# Fitting a minibinder to the reductase component of p-hydroxyphenylacetate 3-hydroxylase

The surface this binder covers centres on a short helix and its preceding loop, both rich in alanine and serine. Beside them lie a turn made of small residues and a stretch of sheet bearing arginine, aspartate and valine. The target is the reductase component of p-hydroxyphenylacetate 3-hydroxylase from Pseudomonadota, and the 76-residue minibinder meets it mainly through its strands.

Target sequence: MTATVRAQPPTFSSDEFRDALGMFATGVTVVTARSAGGALVGLTANSFNSVSLDPPLVLWSLARSAASMAALSTGSHYAINILAASQKDLAERFATKDIDRWAEVVFSEGLGGAPVLVGAAASFECFNRSRYDEGDHVIFVGEVERCTHTPGASPLLFHGGRFYTEHPL

Starting binder: GAELDFVLDVLDDNDVEIYVFDFKTNEVAEYDKDDLKDLLEEDDDEVTDVDEYEDTNGNKYVTFWFGNKLFEVVLK

Predicted structure:
Amino acid sequence: MTATVRAQPPTFSSDEFRDALGMFATGVTVVTARSAGGALVGLTANSFNSVSLDPPLVLWSLARSAASMAALSTGSHYAINILAASQKDLAERFATKDIDRWAEVVFSEGLGGAPVLVGAAASFECFNRSRYDEGDHVIFVGEVERCTHTPGASPLLFHGGRFYTEHPL
Amino acid sequence: GAELDFVLDVLDDNDVEIYVFDFKTNEVAEYDKDDLKDLLEEDDDEVTDVDEYEDTNGNKYVTFWFGNKLFEVVLK
């Protein structure tokens, strides 16, 4: 019988893994969408990364248990709003449970009806190209159909559970 | 279990529009209410991660996983 090479079980706890992940500084996004049924959703995420220039692809991931998972899986489009440093309150709003996240939020209607937040440092309007179920998360690959950025904007940063803005060395 | 019973009650008690995403086919489609009830009652997968939410227009949504499928139920 031929042995199959497989991943070894982890030698670390989930808490140790989260702590190590937190050492990787990220930008902060709010992902905004309209579901196939018309539901307006948005959530704060820091799992954004680039994938490809041609075709223009990005990725991000979301826990399977997230309340907005179905809305983000059934909608044709979503927007990834890269937050500016001035938008820390939006980052907190779209991470807060049990509030009307959309009250007083300024947005325009984007591709496929997906909202685009006004004032973001950058936005990527994505066709919902692919969704991959991987462990306790789903990976979304978005095909970018429209993107914008604000020249000179200072991005909102996240590291070690805290928000920062850029300061050149 | 309790999540299955809740979803079945939602389907029995309301007019609904149903959307599904299927991870095997990578497709979104509308789903028939009676087909969903049959699927949930005869298949050995589980209903998990049931969520409810309401938009600013008062539309209500129930969402859940079932095997490799993710459902959005819009309550009329």

Every structure here is predicted, and every verdict on binding is computed from the modelled interface rather than measured. Each variant makes substitutions in the parent sequence, meaning the best binder so far.

## The loop before the target helix

Binder Asp51, on strand 3, rests against target Ala67. What does D51H do?

Result: Predicted binding is stronger, and His51 joins the parent sequence. It hydrogen-bonds to the backbone of target Ser65 and contacts both Ala66 and Ala67. The ring probably suits this loop because it can cover small side chains while offering a polar atom to exposed backbone.

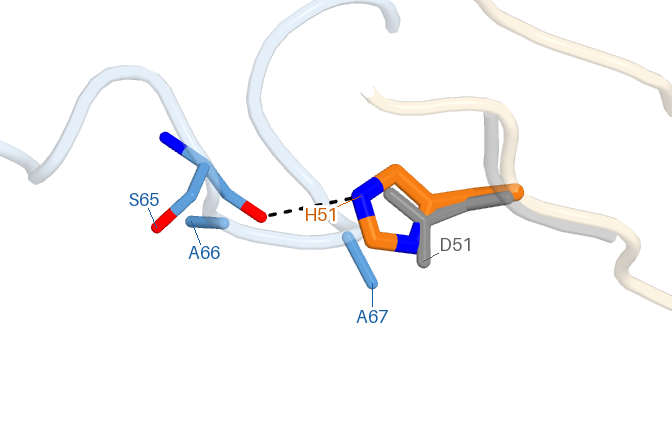
D51H beside target Ser65, Ala66 and Ala67, with the old side chain gray, the new one orange and target residues blue. These views use one predicted model apiece and draw its polar contacts as dashes; the text goes by what most predictions agree on, which may be fewer bonds.

What if H51Y enlarges that ring, while V74I extends a binder valine lying against target Gly37?

Result: The pair weakens predicted binding and is dropped. Tyr51 keeps the histidine's contacts and also packs against target Ser65, while Ile74 still meets Gly37, so the contacts do not explain the decline.

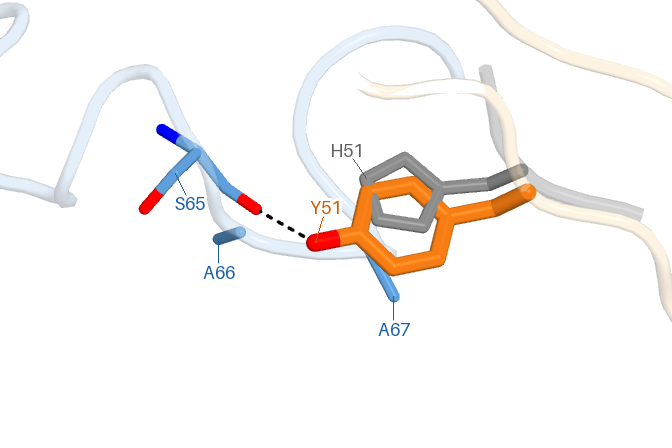
H51Y with target Ser65, Ala66 and Ala67.

## Strand 1 and the surrounding binder sheet

Binder Tyr19 covers target Ala36 and Gly37, and binder Phe23 sits on target Arg131, Tyr132, Asp133 and Val138. How do Y19D and F23Y fare together?

Result: Predicted binding is far weaker, and the binder cannot be placed reliably. Trading a ring for a charge could be costly, as could the added hydroxyl, but their effects are not separated.

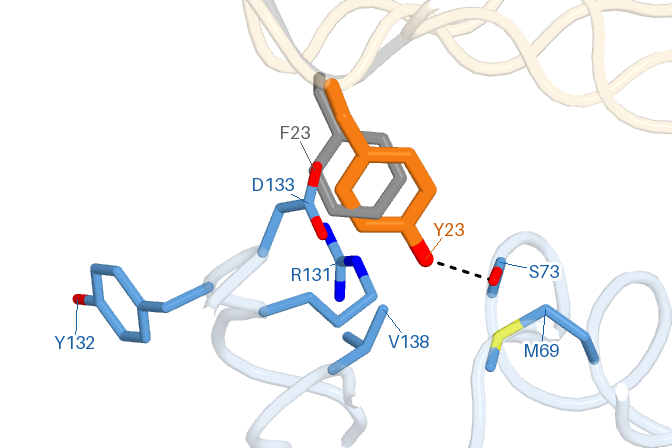
F23Y among target Arg131, Tyr132, Asp133 and Val138.

Binder Val20 grazes target Thr74, and binder Phe21 lies on target Ser73 and Arg131. The binder's Glu72 hydrogen-bonds to target Ser35, Thr74 and the Gly37 backbone. What follows from V20I, F21Y and E72A?

Result: No dependable complex emerges, and predicted binding is much weaker. Alanine cannot make glutamate's side-chain hydrogen bonds, though any of the three substitutions may contribute.

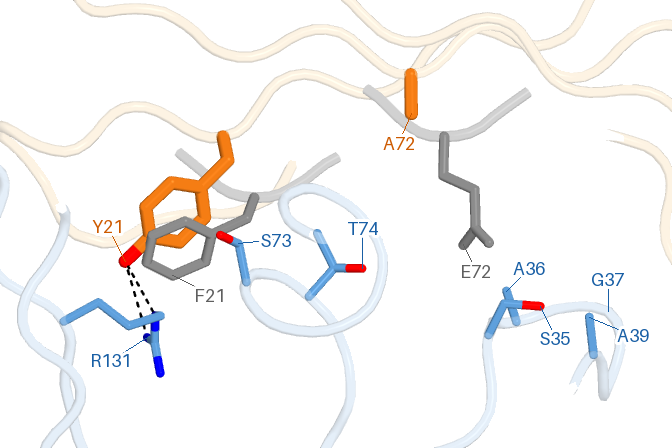
F21Y and E72A with target Ser35, Gly37, Ser73, Thr74 and Arg131.

Binder His51 holds the target's Ser65 loop, and binder Tyr53 touches target Ala39. What happens when H51A and Y53V shrink both?

Result: This variant is predicted to bind more weakly. Ala51 only brushes target Ser65, Val53 meets target Ala67, and the binder shifts. Its Asn26 gains a hydrogen bond to target Arg131 and its Asp49 a salt bridge to target Arg64, but its Tyr19 leaves Ala36 and Gly37 and its Phe21 leaves Ser73. The new polar links apparently do not repay the lost contacts.

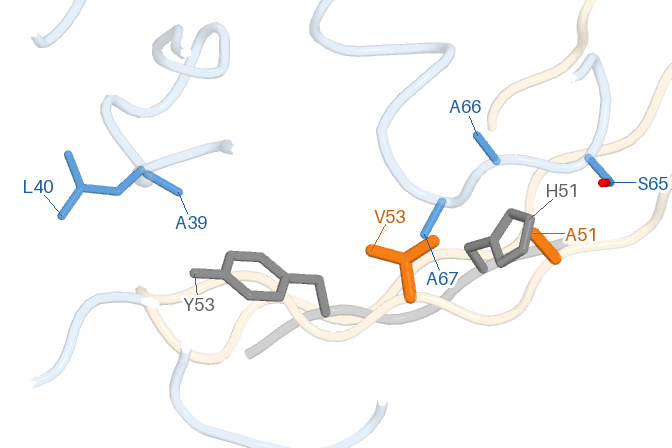
H51A and Y53V near target Ala39, Ser65, Ala66 and Ala67.

Binder Asp49 contacts target Ser65, binder Phe71 skims target Ala70, and binder Glu72 bonds to target Ser35, Gly37 and Thr74. What comes of D49E, F71P and E72N?

Result: Predicted binding weakens sharply, leaving no trustworthy pose. Proline lacks the backbone NH used in sheet pairing and may distort strand 5, while asparagine has less reach than glutamate. Neither explanation is tested alone.

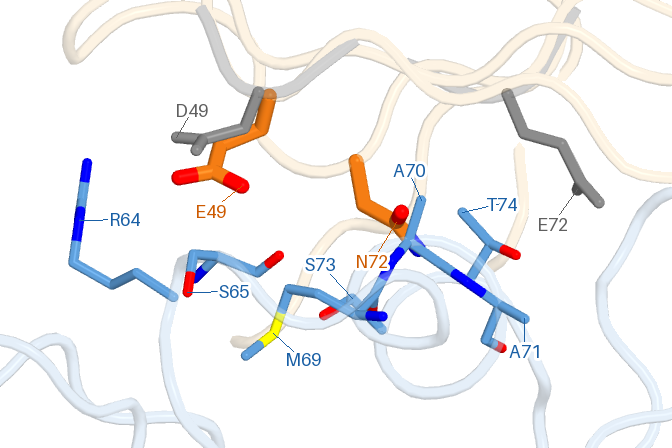
E72N and D49E overlaid on the parent's pose, near target Arg64, Ser65, Ala70 and Thr74.

Binder Val20 makes only glancing contact with target Thr74. Does V20M alone matter?

Result: It makes predicted binding far weaker, although Met20 touches Thr74 just as lightly. The contacts offer no explanation; perhaps the longer side chain disturbs the binder's own packing.

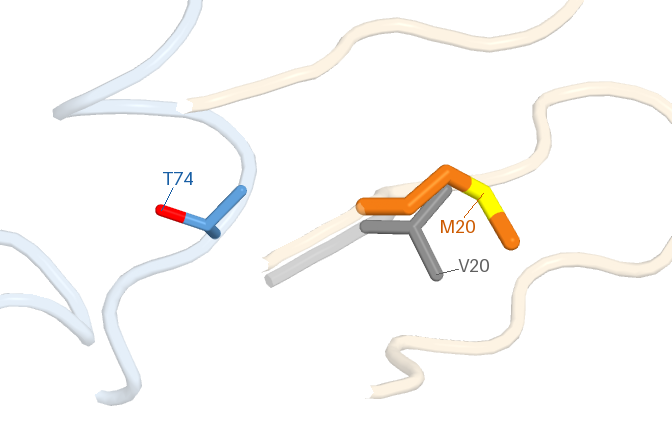
V20M beside target Thr74.

With binder Phe23 on the target patch around Arg131 and Val138, and binder Asp49 against target Ser65, what do F23Y and D49L do?

Result: Much weaker binding is predicted. Tyr23 hydrogen-bonds to target Ser73 but gives up Tyr132 and Asp133, and Leu49 finds no lasting partner. Binder His51 also loses its bond to Ser65 and its contact with Ala66, and binder Trp65 parts from target Val138. Either substitution might be unsettling these other contacts.

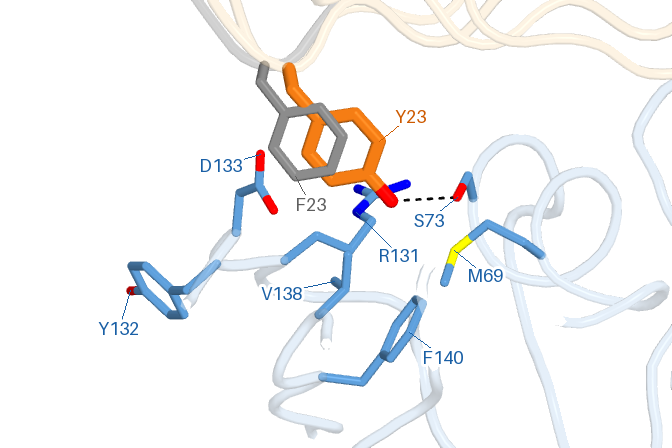
F23Y with target Ser73, Arg131, Tyr132, Asp133 and Val138.

## The target helix and its flanks

Binder Leu70 presses on target Met69 and Ala70, while the binder's Val20 grazes Thr74 and its Asp49 meets Ser65. How does the combination V20A, D49E and L70V perform?

Result: Predicted binding strengthens, and all three substitutions enter the parent sequence. Each new residue keeps the same partners, and binder Val74 loses contact with target Gly37, so the contacts leave the gain unexplained. Valine's preference for strands may help, but no single substitution can be credited.

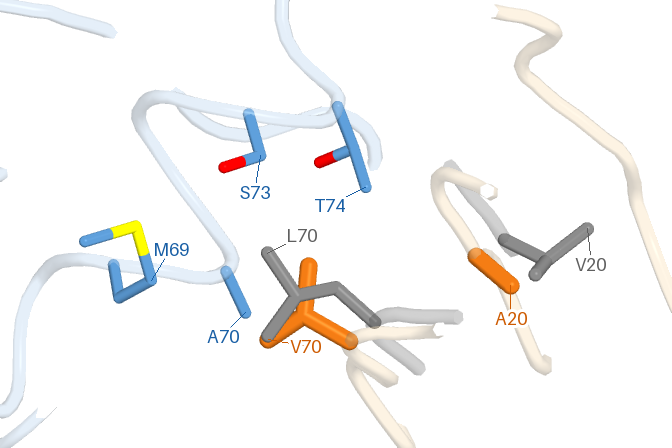
L70V and V20A with target Met69, Ala70, Ser73 and Thr74.

In this parent, binder Glu72 hydrogen-bonds to target Ser35 and the Gly37 backbone. What does reversing its charge with E72K do?

Result: Predicted binding becomes far weaker, with no reliable placement of the binder. The position probably accommodates lysine's positive charge or extra length poorly.

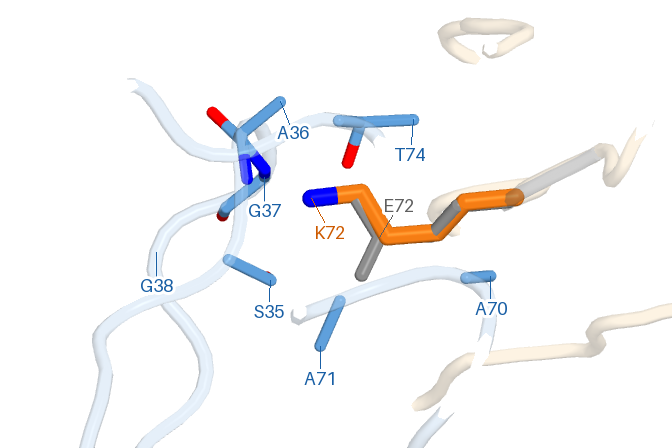
E72K overlaid on the parent's pose, near target Ser35, Gly37 and Thr74.

Suppose E72K comes with F21Y, at the ring on target Ser73 and Arg131, and V28P, at a valine touching target Thr74. What then?

Result: Again the pose is uncertain and predicted binding much weaker. E72K could account for this alone, so little is learned about the other two, although proline may disrupt strand 2.

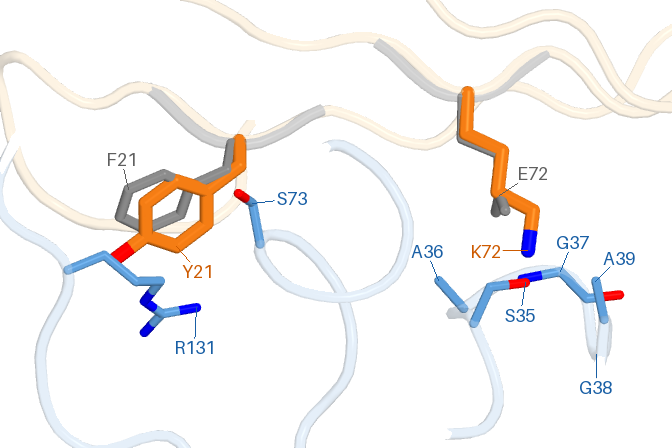
E72K and F21Y overlaid on the parent's pose, with target Ser35, Gly37, Ser73 and Arg131.

Binder Phe21 lies on target Ser73 and Arg131, and binder His51 spans target Ser65 to Ala67. What if F21Q and H51Q turn both rings into amides?

Result: The variant has far weaker predicted binding. Gln21 keeps its partners and adds a hydrogen bond to target Arg131, as does binder Asn26. Gln51 retains the Ser65 bond but loses Ala66. Flexible amides may be poor replacements for flat, rigid rings, even with extra hydrogen bonds.

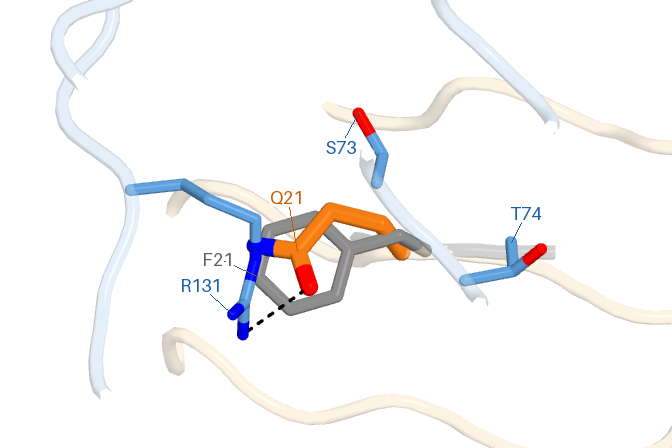
F21Q with target Ser73, Thr74 and Arg131.

## The target turn around Gly37

Binder Tyr61 packs against target Ala39 and bonds to its backbone, whereas binder Ala2, in helix 1, has no regular target partner. What is the effect of A2E with Y61V?

Result: Stronger binding is predicted, and both substitutions are carried forward. Neither new residue holds a contact with the target, but the interface rearranges. Binder Thr56 now meets target Leu40 and bonds to its backbone, and binder Tyr53 reaches target Ala67. Meanwhile the binder's Tyr19 leaves Gly37, and its Glu72 loses the bonds to Ser35 and Gly37. Removing the bulky tyrosine may let the Thr56 loop approach, though A2E could also contribute.

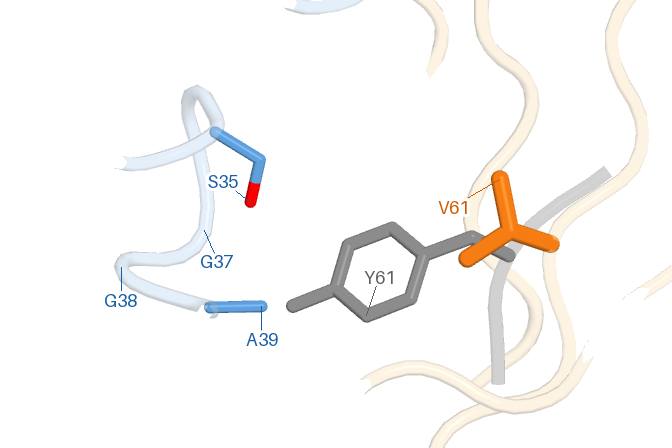
Y61V beside target Ser35, Gly37, Gly38 and Ala39.

Binder Tyr19 now rests on target Ala36, and binder Glu72 merely brushes the target's turn and helix. What do Y19F and E72Q change?

Result: Predicted binding is about the same, and the parent sequence stays. Phe19 touches target Ala36 and Thr74, and Gln72 meets target Ala70. In this arrangement, neither the hydroxyl nor the negative charge seems essential.

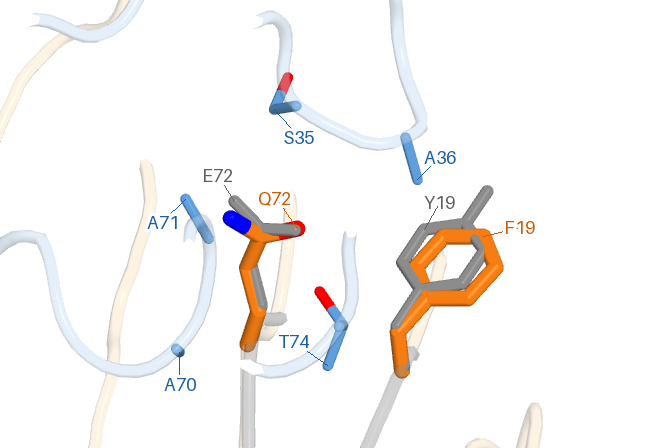
E72Q and Y19F with target Ser35, Ala36, Ala70 and Thr74.

## The aromatic residues facing the target sheet

The binder's Tyr19 touches target Ala36, its Phe21 touches Ser73 and Arg131, and its Phe23 touches Arg131, Asp133 and Val138. Where do Y19L, F21Q and F23Y lead?

Result: They give much weaker predicted binding. Leu19 hardly reaches the target, while Gln21 hydrogen-bonds to target Arg131 and Tyr23 to target Ser73. As with earlier variants, this suggests that added polar bonds do not make up for altered aromatic packing.

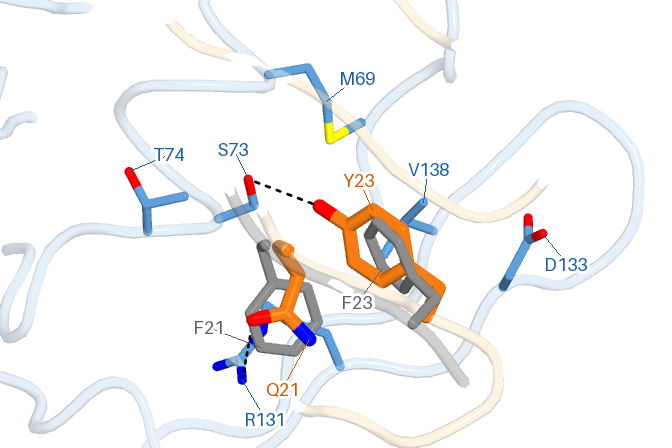
F23Y and F21Q with target Ser73, Arg131, Asp133 and Val138.

Binder Trp65 bonds to the backbone of target Arg64 and lies against Arg64, Met69 and Val138. What happens when W65E is paired with E72I, at the glutamate skimming the target's turn and helix?

Result: Predicted binding is far weaker, and no convincing pose is found. Glutamate is probably a poor match for the nonpolar Met69 and Val138, although the share due to E72I is unknown.

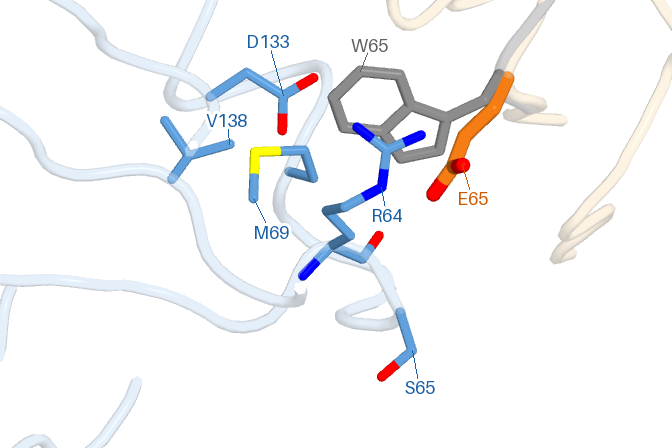
W65E overlaid on the parent's pose, with target Arg64, Met69 and Val138.

## The whole interface

The best design carries A2E, V20A, D49E, D51H, Y61V and L70V. Its interface is modelled with confidence, and its predicted binding is far stronger than that of the starting binder.

Final binder: GEELDFVLDVLDDNDVEIYAFDFKTNEVAEYDKDDLKDLLEEDDDEVTEVHEYEDTNGNKVVTFWFGNKVFEVVLK

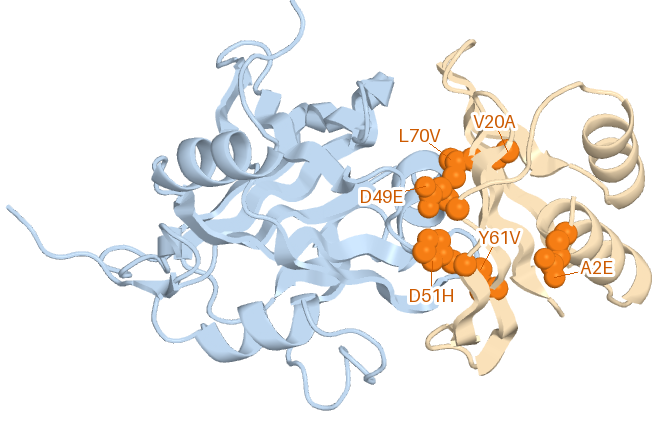
The final complex, with the target pale blue, the binder pale orange and side chains that differ from the start as orange spheres.

The predictions favor a binder with Phe21, Phe23 and Trp65 over the target patch formed by Met69, Ser73, Arg131 and Val138, although these rings are only ever replaced alongside other substitutions. The clearest individual gain is histidine at binder position 51, which combines packing with a bond to the backbone of target Ser65.

Compact side chains, the binder's Val28, Thr63 and Val70, cover the target helix. With valine at 61, binder residues Asp55 to Asn57 engage target Gly37, Ala39 and Leu40, partly through hydrogen bonds to the target's backbone. Binder position 19 accepts tyrosine or phenylalanine, position 72 accepts glutamate or glutamine, and position 20 appears best kept small.

The predictions disfavor methionine at 20 and lysine at 72. Less directly, they argue against prolines in the binder's strands and against trading its interface rings for small or polar side chains, even when new hydrogen bonds appear.